A lone aspartate stands out in a largely hydrophobic patch on the target, a transcriptional regulator from Evansella. The binder is an antibody Fv. All structures and binding effects described here come from computation, not laboratory measurement.

Target sequence: MEKFFQKAQFSGQPIMIMYLSQKGMVTKRLVSVEHINGDSILGFCHLRKAKRRFLLDNILAALPPTSIEIKEYMNVVTKSI

Starting design: VH: QVQLVQSGAEVKKPGSSVKVSCKASGGNFRRSEISWVRQAPGQGLEWMGWIIVNKSLTNYAQKFQGRVIITADESSNTAYMELNSLKSEDTAVYYCAKPQSSGYFFVGGSATNGFDIWGQGTMVTVSS VL: DIVLTQTPLSLPVSLGDQASISCRSSQSLDESSGYTFLHWYLQKPGQSPKLLIYKVSNRASGVPDRFSGSGSGTDFTLKISRVEAEDLGVYFCSQGEILKSTTFGAGTKLELK

Binder residues are labelled heavy or light and numbered sequentially along each chain. Initially, heavy Arg30 and Arg31 form salt bridges with target Asp57, and heavy Lys55 lies against it. Heavy Tyr104 and Val107 and light Ile98 and Leu99 together cover target Met18, Leu60 and Leu63.

Each round is compared with the parent sequence, the best design so far. Mutations come in pairs, so neither can be credited alone, and they carry forward only where stated.

## Round 1

Would one anticipate weaker binding with heavy Pro99→Gln and light Gly34→Ser?

Prediction: No, better binding is anticipated, and both carry forward. Light Gly34 only grazes target Thr66, whereas serine hydrogen-bonds to the backbone of target Pro64 and Pro65. It packs against Pro64, as light Tyr35 now does too. Anchoring this loop plausibly helps, since heavy position 99 has no lasting contact either way.

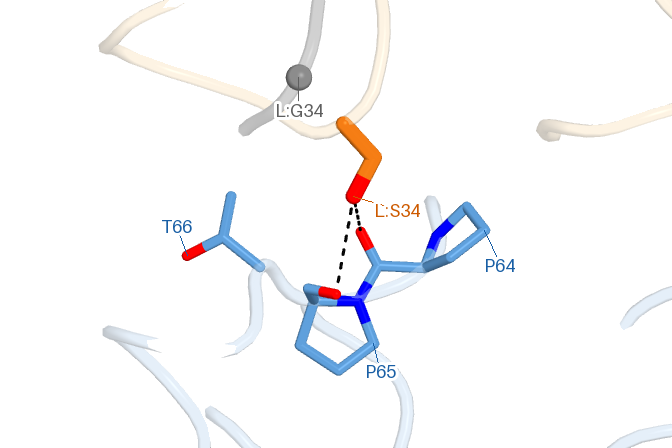
Light Gly34→Ser, old side chain gray and new orange, with target Pro64, Pro65 and Thr66 in blue. In every panel, a dashed line is a polar contact in that particular model; the description keeps to bonds found in a majority of the models.

## Round 2

Is this a worse binder than the parent sequence after light Tyr35→Ser and Ile98→Val?

Prediction: Yes, it binds worse in the model. Light Val98 keeps the contacts with target Met18 and Leu63, but serine gives up the tyrosine's packing on target Leu63 and Pro64. Losing the ring is the likelier cost, although heavy Phe106 gains target Ala61.

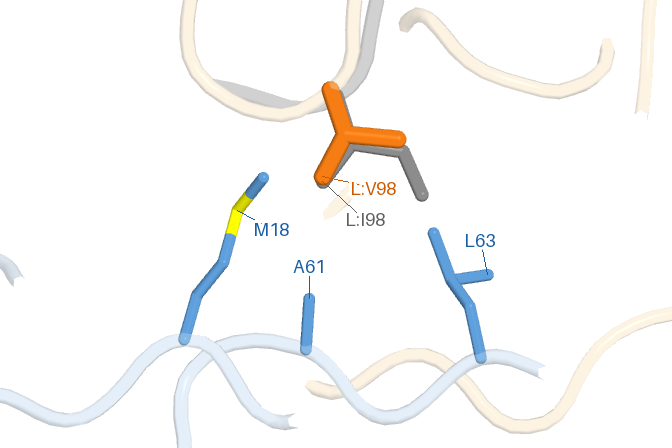
Light Ile98→Val with target Met18, Ala61 and Leu63.

## Round 3

Are heavy Tyr104→Leu and light Leu99→Tyr bad news for binding?

Prediction: Yes, computed binding suffers. Heavy position 104 loses most of its contact with target Leu60. Light Tyr99 still packs on Leu60 and adds a hydrogen bond to its backbone, but leaves target Met18. The bond apparently cannot repay the lost hydrophobic packing.

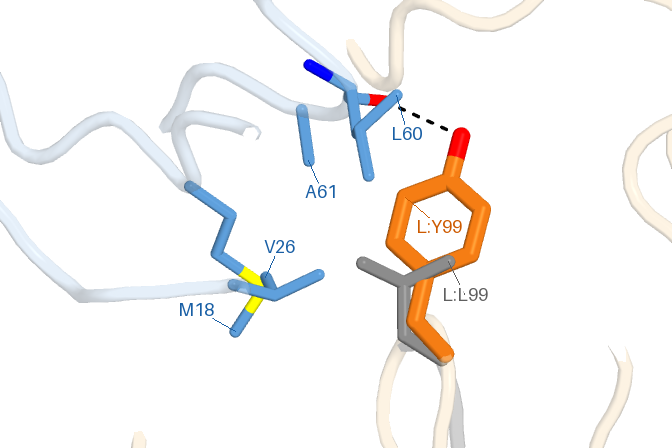
Light Leu99→Tyr with target Met18, Val26, Leu60 and Ala61.

## Round 4

Should heavy Phe105→Tyr with light Tyr35→Ser enhance or reduce affinity?

Prediction: It is expected to reduce it. Heavy Phe105 rests on target Met1 and Leu60, while tyrosine only brushes target Ala62. Light Ser35 again loses target Leu63 and Pro64. The binder also shifts, which blurs the cause.

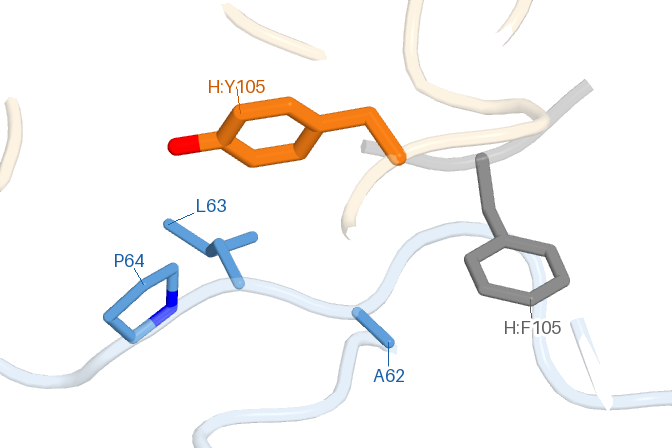
Heavy Phe105→Tyr with target Ala62, Leu63 and Pro64, the old binder overlaid on the new pose.

## Round 5

With heavy Tyr104→Asn and Phe105→Leu, does binding match, exceed or fall short of the parent sequence's?

Prediction: Modelled binding roughly matches it. Heavy Asn104 trades target Leu60 for Met1, heavy Leu105 loses steady contact, and heavy Lys55 gains a hydrogen bond to the target Asp57 backbone. Neither ring seems essential.

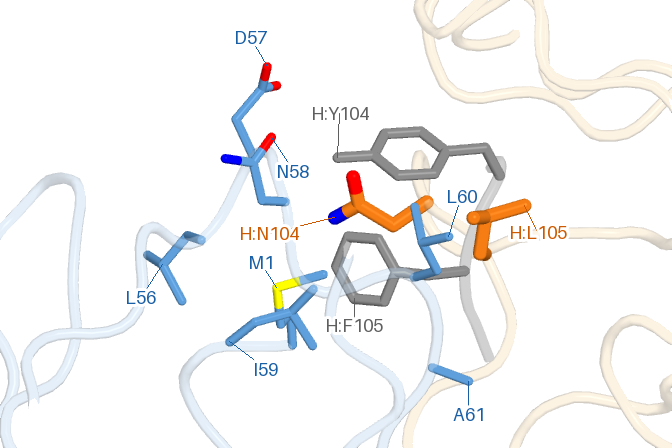
Heavy Tyr104→Asn and Phe105→Leu with target Met1 and the stretch from Leu56 to Ala61.

## Round 6

Would one anticipate weaker binding with heavy Lys55→Leu and Leu57→Val?

Prediction: Yes, far weaker binding is anticipated. Heavy Lys55 lies along target Leu20, salt-bridges to target Asp57 and hydrogen-bonds to target Asn58. Leucine keeps only Leu20, and heavy Asn54 also loses its bond to Asp57. Heavy position 57 is marginal throughout, so the broken polar network is the probable cause.

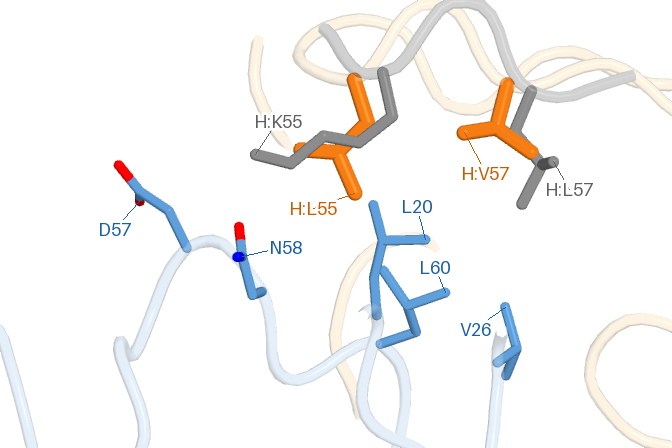
Heavy Lys55→Leu and Leu57→Val with target Leu20, Val26, Asp57, Asn58 and Leu60.

## Round 7

Is this a worse binder after heavy Arg31→Lys and light Ser34→Leu?

Prediction: No, it is computed to bind about the same. Lysine preserves the salt bridge to target Asp57. Light Leu34 exchanges serine's hydrogen bonds for packing on target Pro64 and Thr66, perhaps an even trade, though light Tyr35 loses target Leu63.

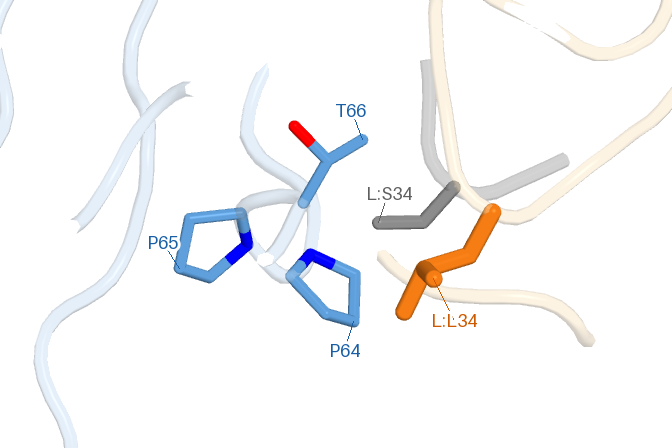
Light Ser34→Leu with target Pro64, Pro65 and Thr66.

## Round 8

Do heavy Phe105→Tyr and light Ser34→Gly spell trouble for binding?

Prediction: Yes, modelled binding drops. Heavy Tyr105 swaps packing on target Met1 and Leu60 for a backbone hydrogen bond with target Ala62. Light Gly34 lets go of target Pro64 and Pro65 and, unlike leucine, offers nothing in return, which may contribute.

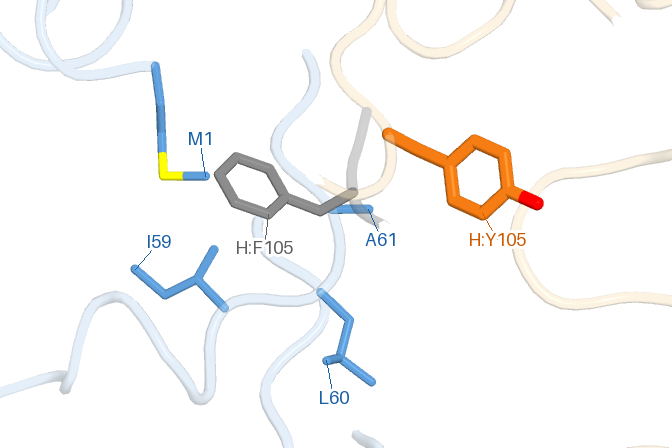
Heavy Phe105→Tyr with target Met1, Ile59, Leu60 and Ala61.

## Round 9

Is heavy Lys55→Tyr with Gly108→Ile affinity-enhancing or affinity-reducing?

Prediction: It is expected to be strongly reducing. Heavy Tyr55 packs on target Leu20 and Leu60 and bonds to the target Asp57 backbone, but lacks lysine's charge. Heavy Arg30 and Asn54 also lose their bonds to Asp57, and heavy Ile108 forfeits glycine's backbone bond with target Ala62. Either change could be responsible.

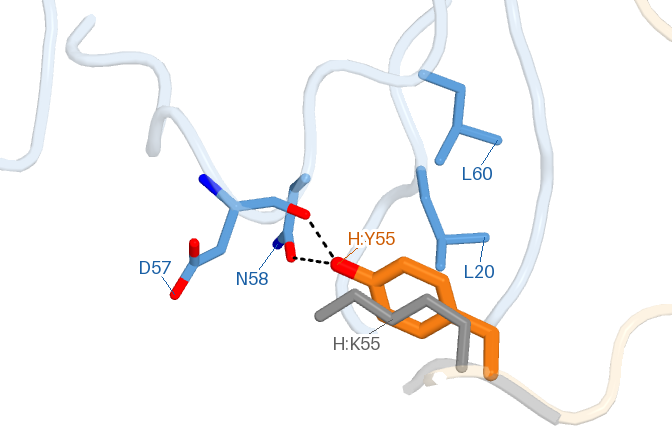
Heavy Lys55→Tyr with target Leu20, Asp57, Asn58 and Leu60.

## Round 10

Does the heavy Asn54→Arg, light Ser33→Tyr variant retain, exceed or fall short of the parent sequence's binding?

Prediction: It exceeds it in the model, and both mutations carry forward. Heavy Asn54 bonds only to target Asp57, while the longer arginine lies against Asp57 and hydrogen-bonds to its backbone and that of target Ile59. Light Tyr33 packs on target Leu63, which serine hardly reaches. These gains seemingly outweigh the salt bridges that heavy Arg31 and Lys55 lose as the binder shifts.

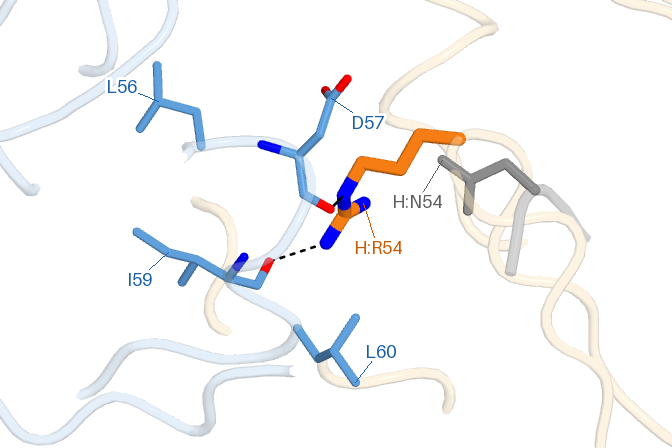
Heavy Asn54→Arg with target Leu56, Asp57, Ile59 and Leu60.

## Round 11

Would one anticipate weaker binding with heavy Phe105→Gly and light Lys100→Gly?

Prediction: No, stronger binding is anticipated, and both join the parent sequence. Heavy Phe105, by now against target Glu2, Phe5 and Leu56, gives way to a glycine that skims target Phe4. Light position 100 has no stable contact before or after. The contacts do not explain the gain.

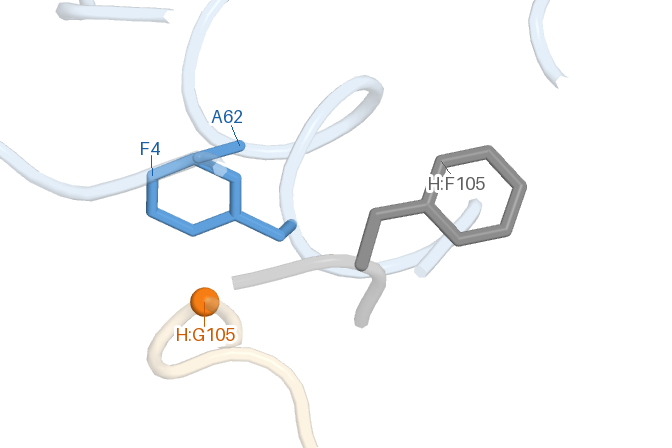
Heavy Phe105→Gly with target Phe4 and Ala62, the old binder overlaid on the new pose.

## Round 12

Is this a worse binder after heavy Lys55→Trp and Gly108→Phe?

Prediction: Yes, much worse in the model. Both rings add packing, heavy Trp55 on target Asn58 and Leu60, and heavy Phe108 on target Ala62 and Leu63. However, lysine's hydrogen bond to Asn58 disappears, as do heavy Arg30's salt bridge and heavy Arg54's bond to target Ile59. Arg54 gains a salt bridge to target Asp57, but bulk appears a poor substitute for the original network.

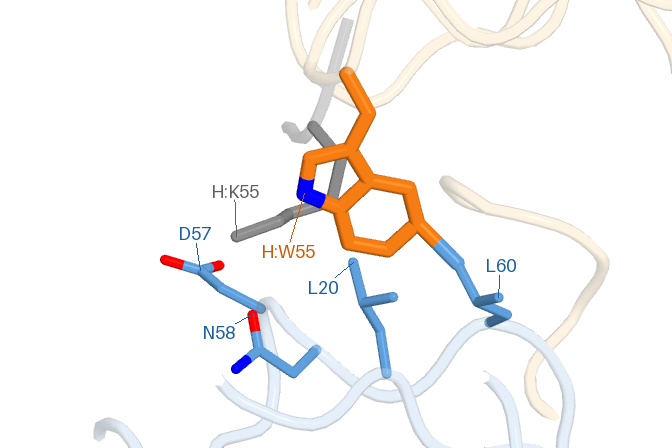
Heavy Lys55→Trp with target Leu20, Asp57, Asn58 and Leu60.

## Round 13

Are heavy Arg30→Phe and Arg54→Asn bad news for binding?

Prediction: Yes, computed binding suffers badly. Heavy Phe30 loses the salt bridge to target Asp57, and heavy Asn54 loses the backbone bonds to target Asp57 and Ile59. Heavy Lys55 regains a salt bridge, but apparently cannot stand in for both arginines.

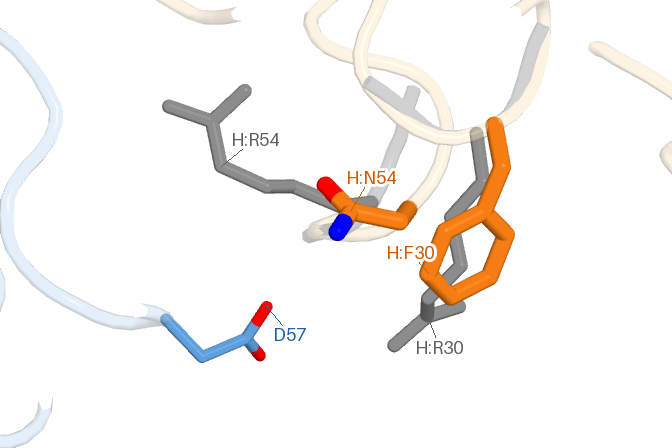
Heavy Arg30→Phe and Arg54→Asn with target Asp57, the old binder overlaid on the new pose.

## Round 14

Should heavy Phe106→Trp with light Tyr33→Ile raise or lower affinity?

Prediction: It is expected to lower it sharply. Heavy Phe106 nestles against target Met1, Ile59, Ala61 and Ala62, with a backbone bond to Ala62. Tryptophan, perhaps too large, only packs on target Phe4 and Ala62. Light Ile33 loses target Leu63, and light Ser34 and Tyr35 leave target Pro64, with Tyr35 turning to target Glu69.

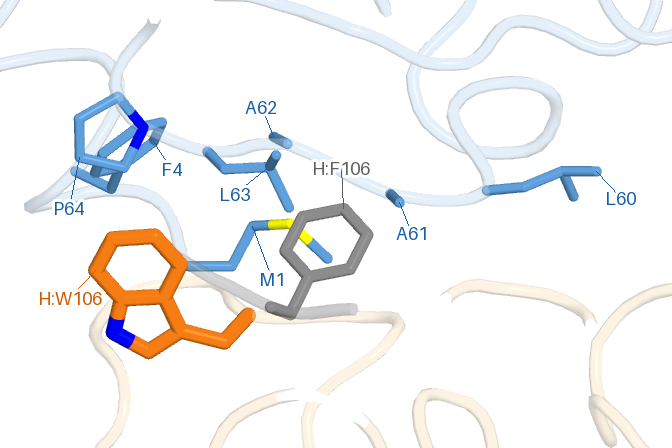
Heavy Phe106→Trp with target Met1, Phe4 and the stretch from Leu60 to Pro64.

## Round 15

With heavy Gly105→Asn and light Leu99→Tyr, does binding match, exceed or fall short of the parent sequence's?

Prediction: Modelled binding falls far short. Heavy position 105 still only skims target Phe4. Light Tyr99 keeps target Met18 and Leu60, adding target Ala61 and a bond to the Leu60 backbone. Heavy Arg54 swaps packing on target Asp57 for a salt bridge. These contacts leave the loss unexplained.

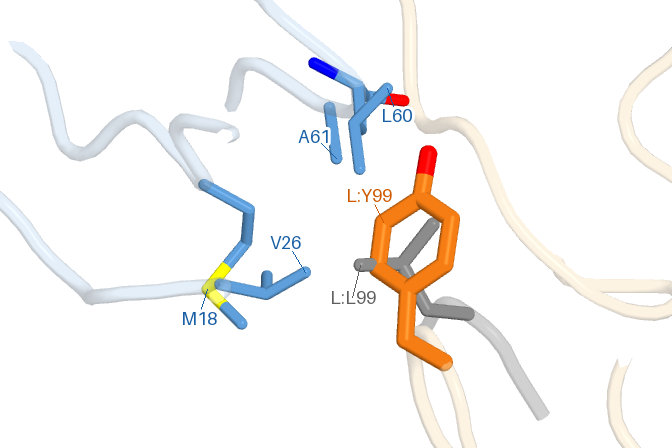
Light Leu99→Tyr with target Met18, Val26, Leu60 and Ala61.

## Round 16

Would one anticipate weaker binding with light Tyr35→Arg and Leu99→Ile?

Prediction: Yes, weaker binding is anticipated. Light Arg35 reaches target Leu63 and Thr66, bonds to the target Pro64 backbone and salt-bridges to target Glu69. Light Ile99 adds target Val26 and Ala61. Yet the binder shifts, and neither light Ser34 nor position 35 now packs on Pro64, which may outweigh the additions.

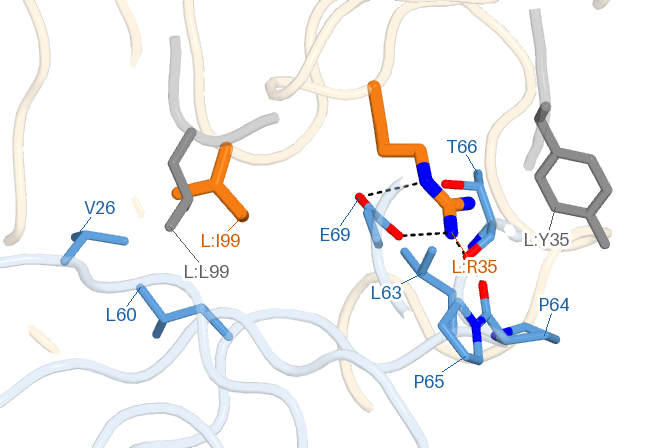
Light Tyr35→Arg and Leu99→Ile with target Val26, Leu60, Pro64 and Glu69, the old binder overlaid on the new pose.

## Round 17

Is this a worse binder after heavy Phe106→Leu and light Leu99→Tyr?

Prediction: Yes, it is computed to bind far worse. Heavy Leu106 surrenders the ring's packing and backbone bond, just grazing target Ala62. Light Tyr99 abandons target Met18 and Leu60 for Val26. Two hydrophobic anchors seem to loosen together.

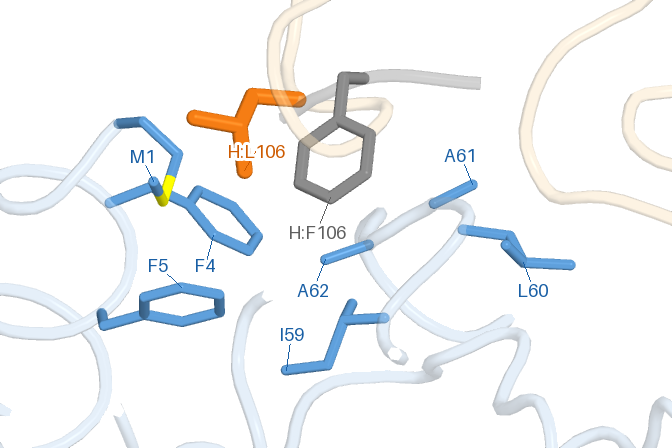
Heavy Phe106→Leu with target Met1, Ile59, Ala61 and Ala62.

## What this target wants

The best design comes from round 11. It carries heavy Asn54→Arg, Pro99→Gln and Phe105→Gly with light Ser33→Tyr, Gly34→Ser and Lys100→Gly. It is predicted to bind far better than the starting design, with moderate confidence in the modelled interface.

Final design: VH: QVQLVQSGAEVKKPGSSVKVSCKASGGNFRRSEISWVRQAPGQGLEWMGWIIVRKSLTNYAQKFQGRVIITADESSNTAYMELNSLKSEDTAVYYCAKQQSSGYGFVGGSATNGFDIWGQGTMVTVSS VL: DIVLTQTPLSLPVSLGDQASISCRSSQSLDESYSYTFLHWYLQKPGQSPKLLIYKVSNRASGVPDRFSGSGSGTDFTLKISRVEAEDLGVYFCSQGEILGSTTFGAGTKLELK

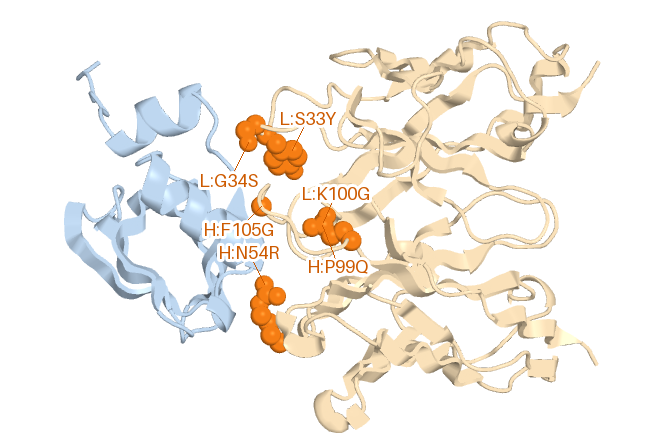
The final complex, target pale blue and binder pale orange, with side chains that differ from the start as orange spheres.

Around target Asp57, the predictions favor long, basic side chains: heavy Arg30 for the salt bridge, heavy Arg54 for backbone hydrogen bonds, and heavy Lys55 to lie along target Leu20 and bond to target Asn58.

On the hydrophobic strand, they favor phenylalanine at heavy 106 against target Ala61 and Ala62, leucine at light 99 against target Met18 and Leu60, and light Ile98 and Tyr33 on target Leu63. Target Pro64 suits tyrosine at light 35 and, at light 34, a side chain that bonds or packs, such as serine or leucine.

The predictions disfavor pairs that replace heavy Lys55 or Phe106, enlarge heavy Gly108, remove light Tyr35 or put tyrosine at light 99, though none of these changes is tested alone. They favor preserving the polar network and close fit over simply adding contacts.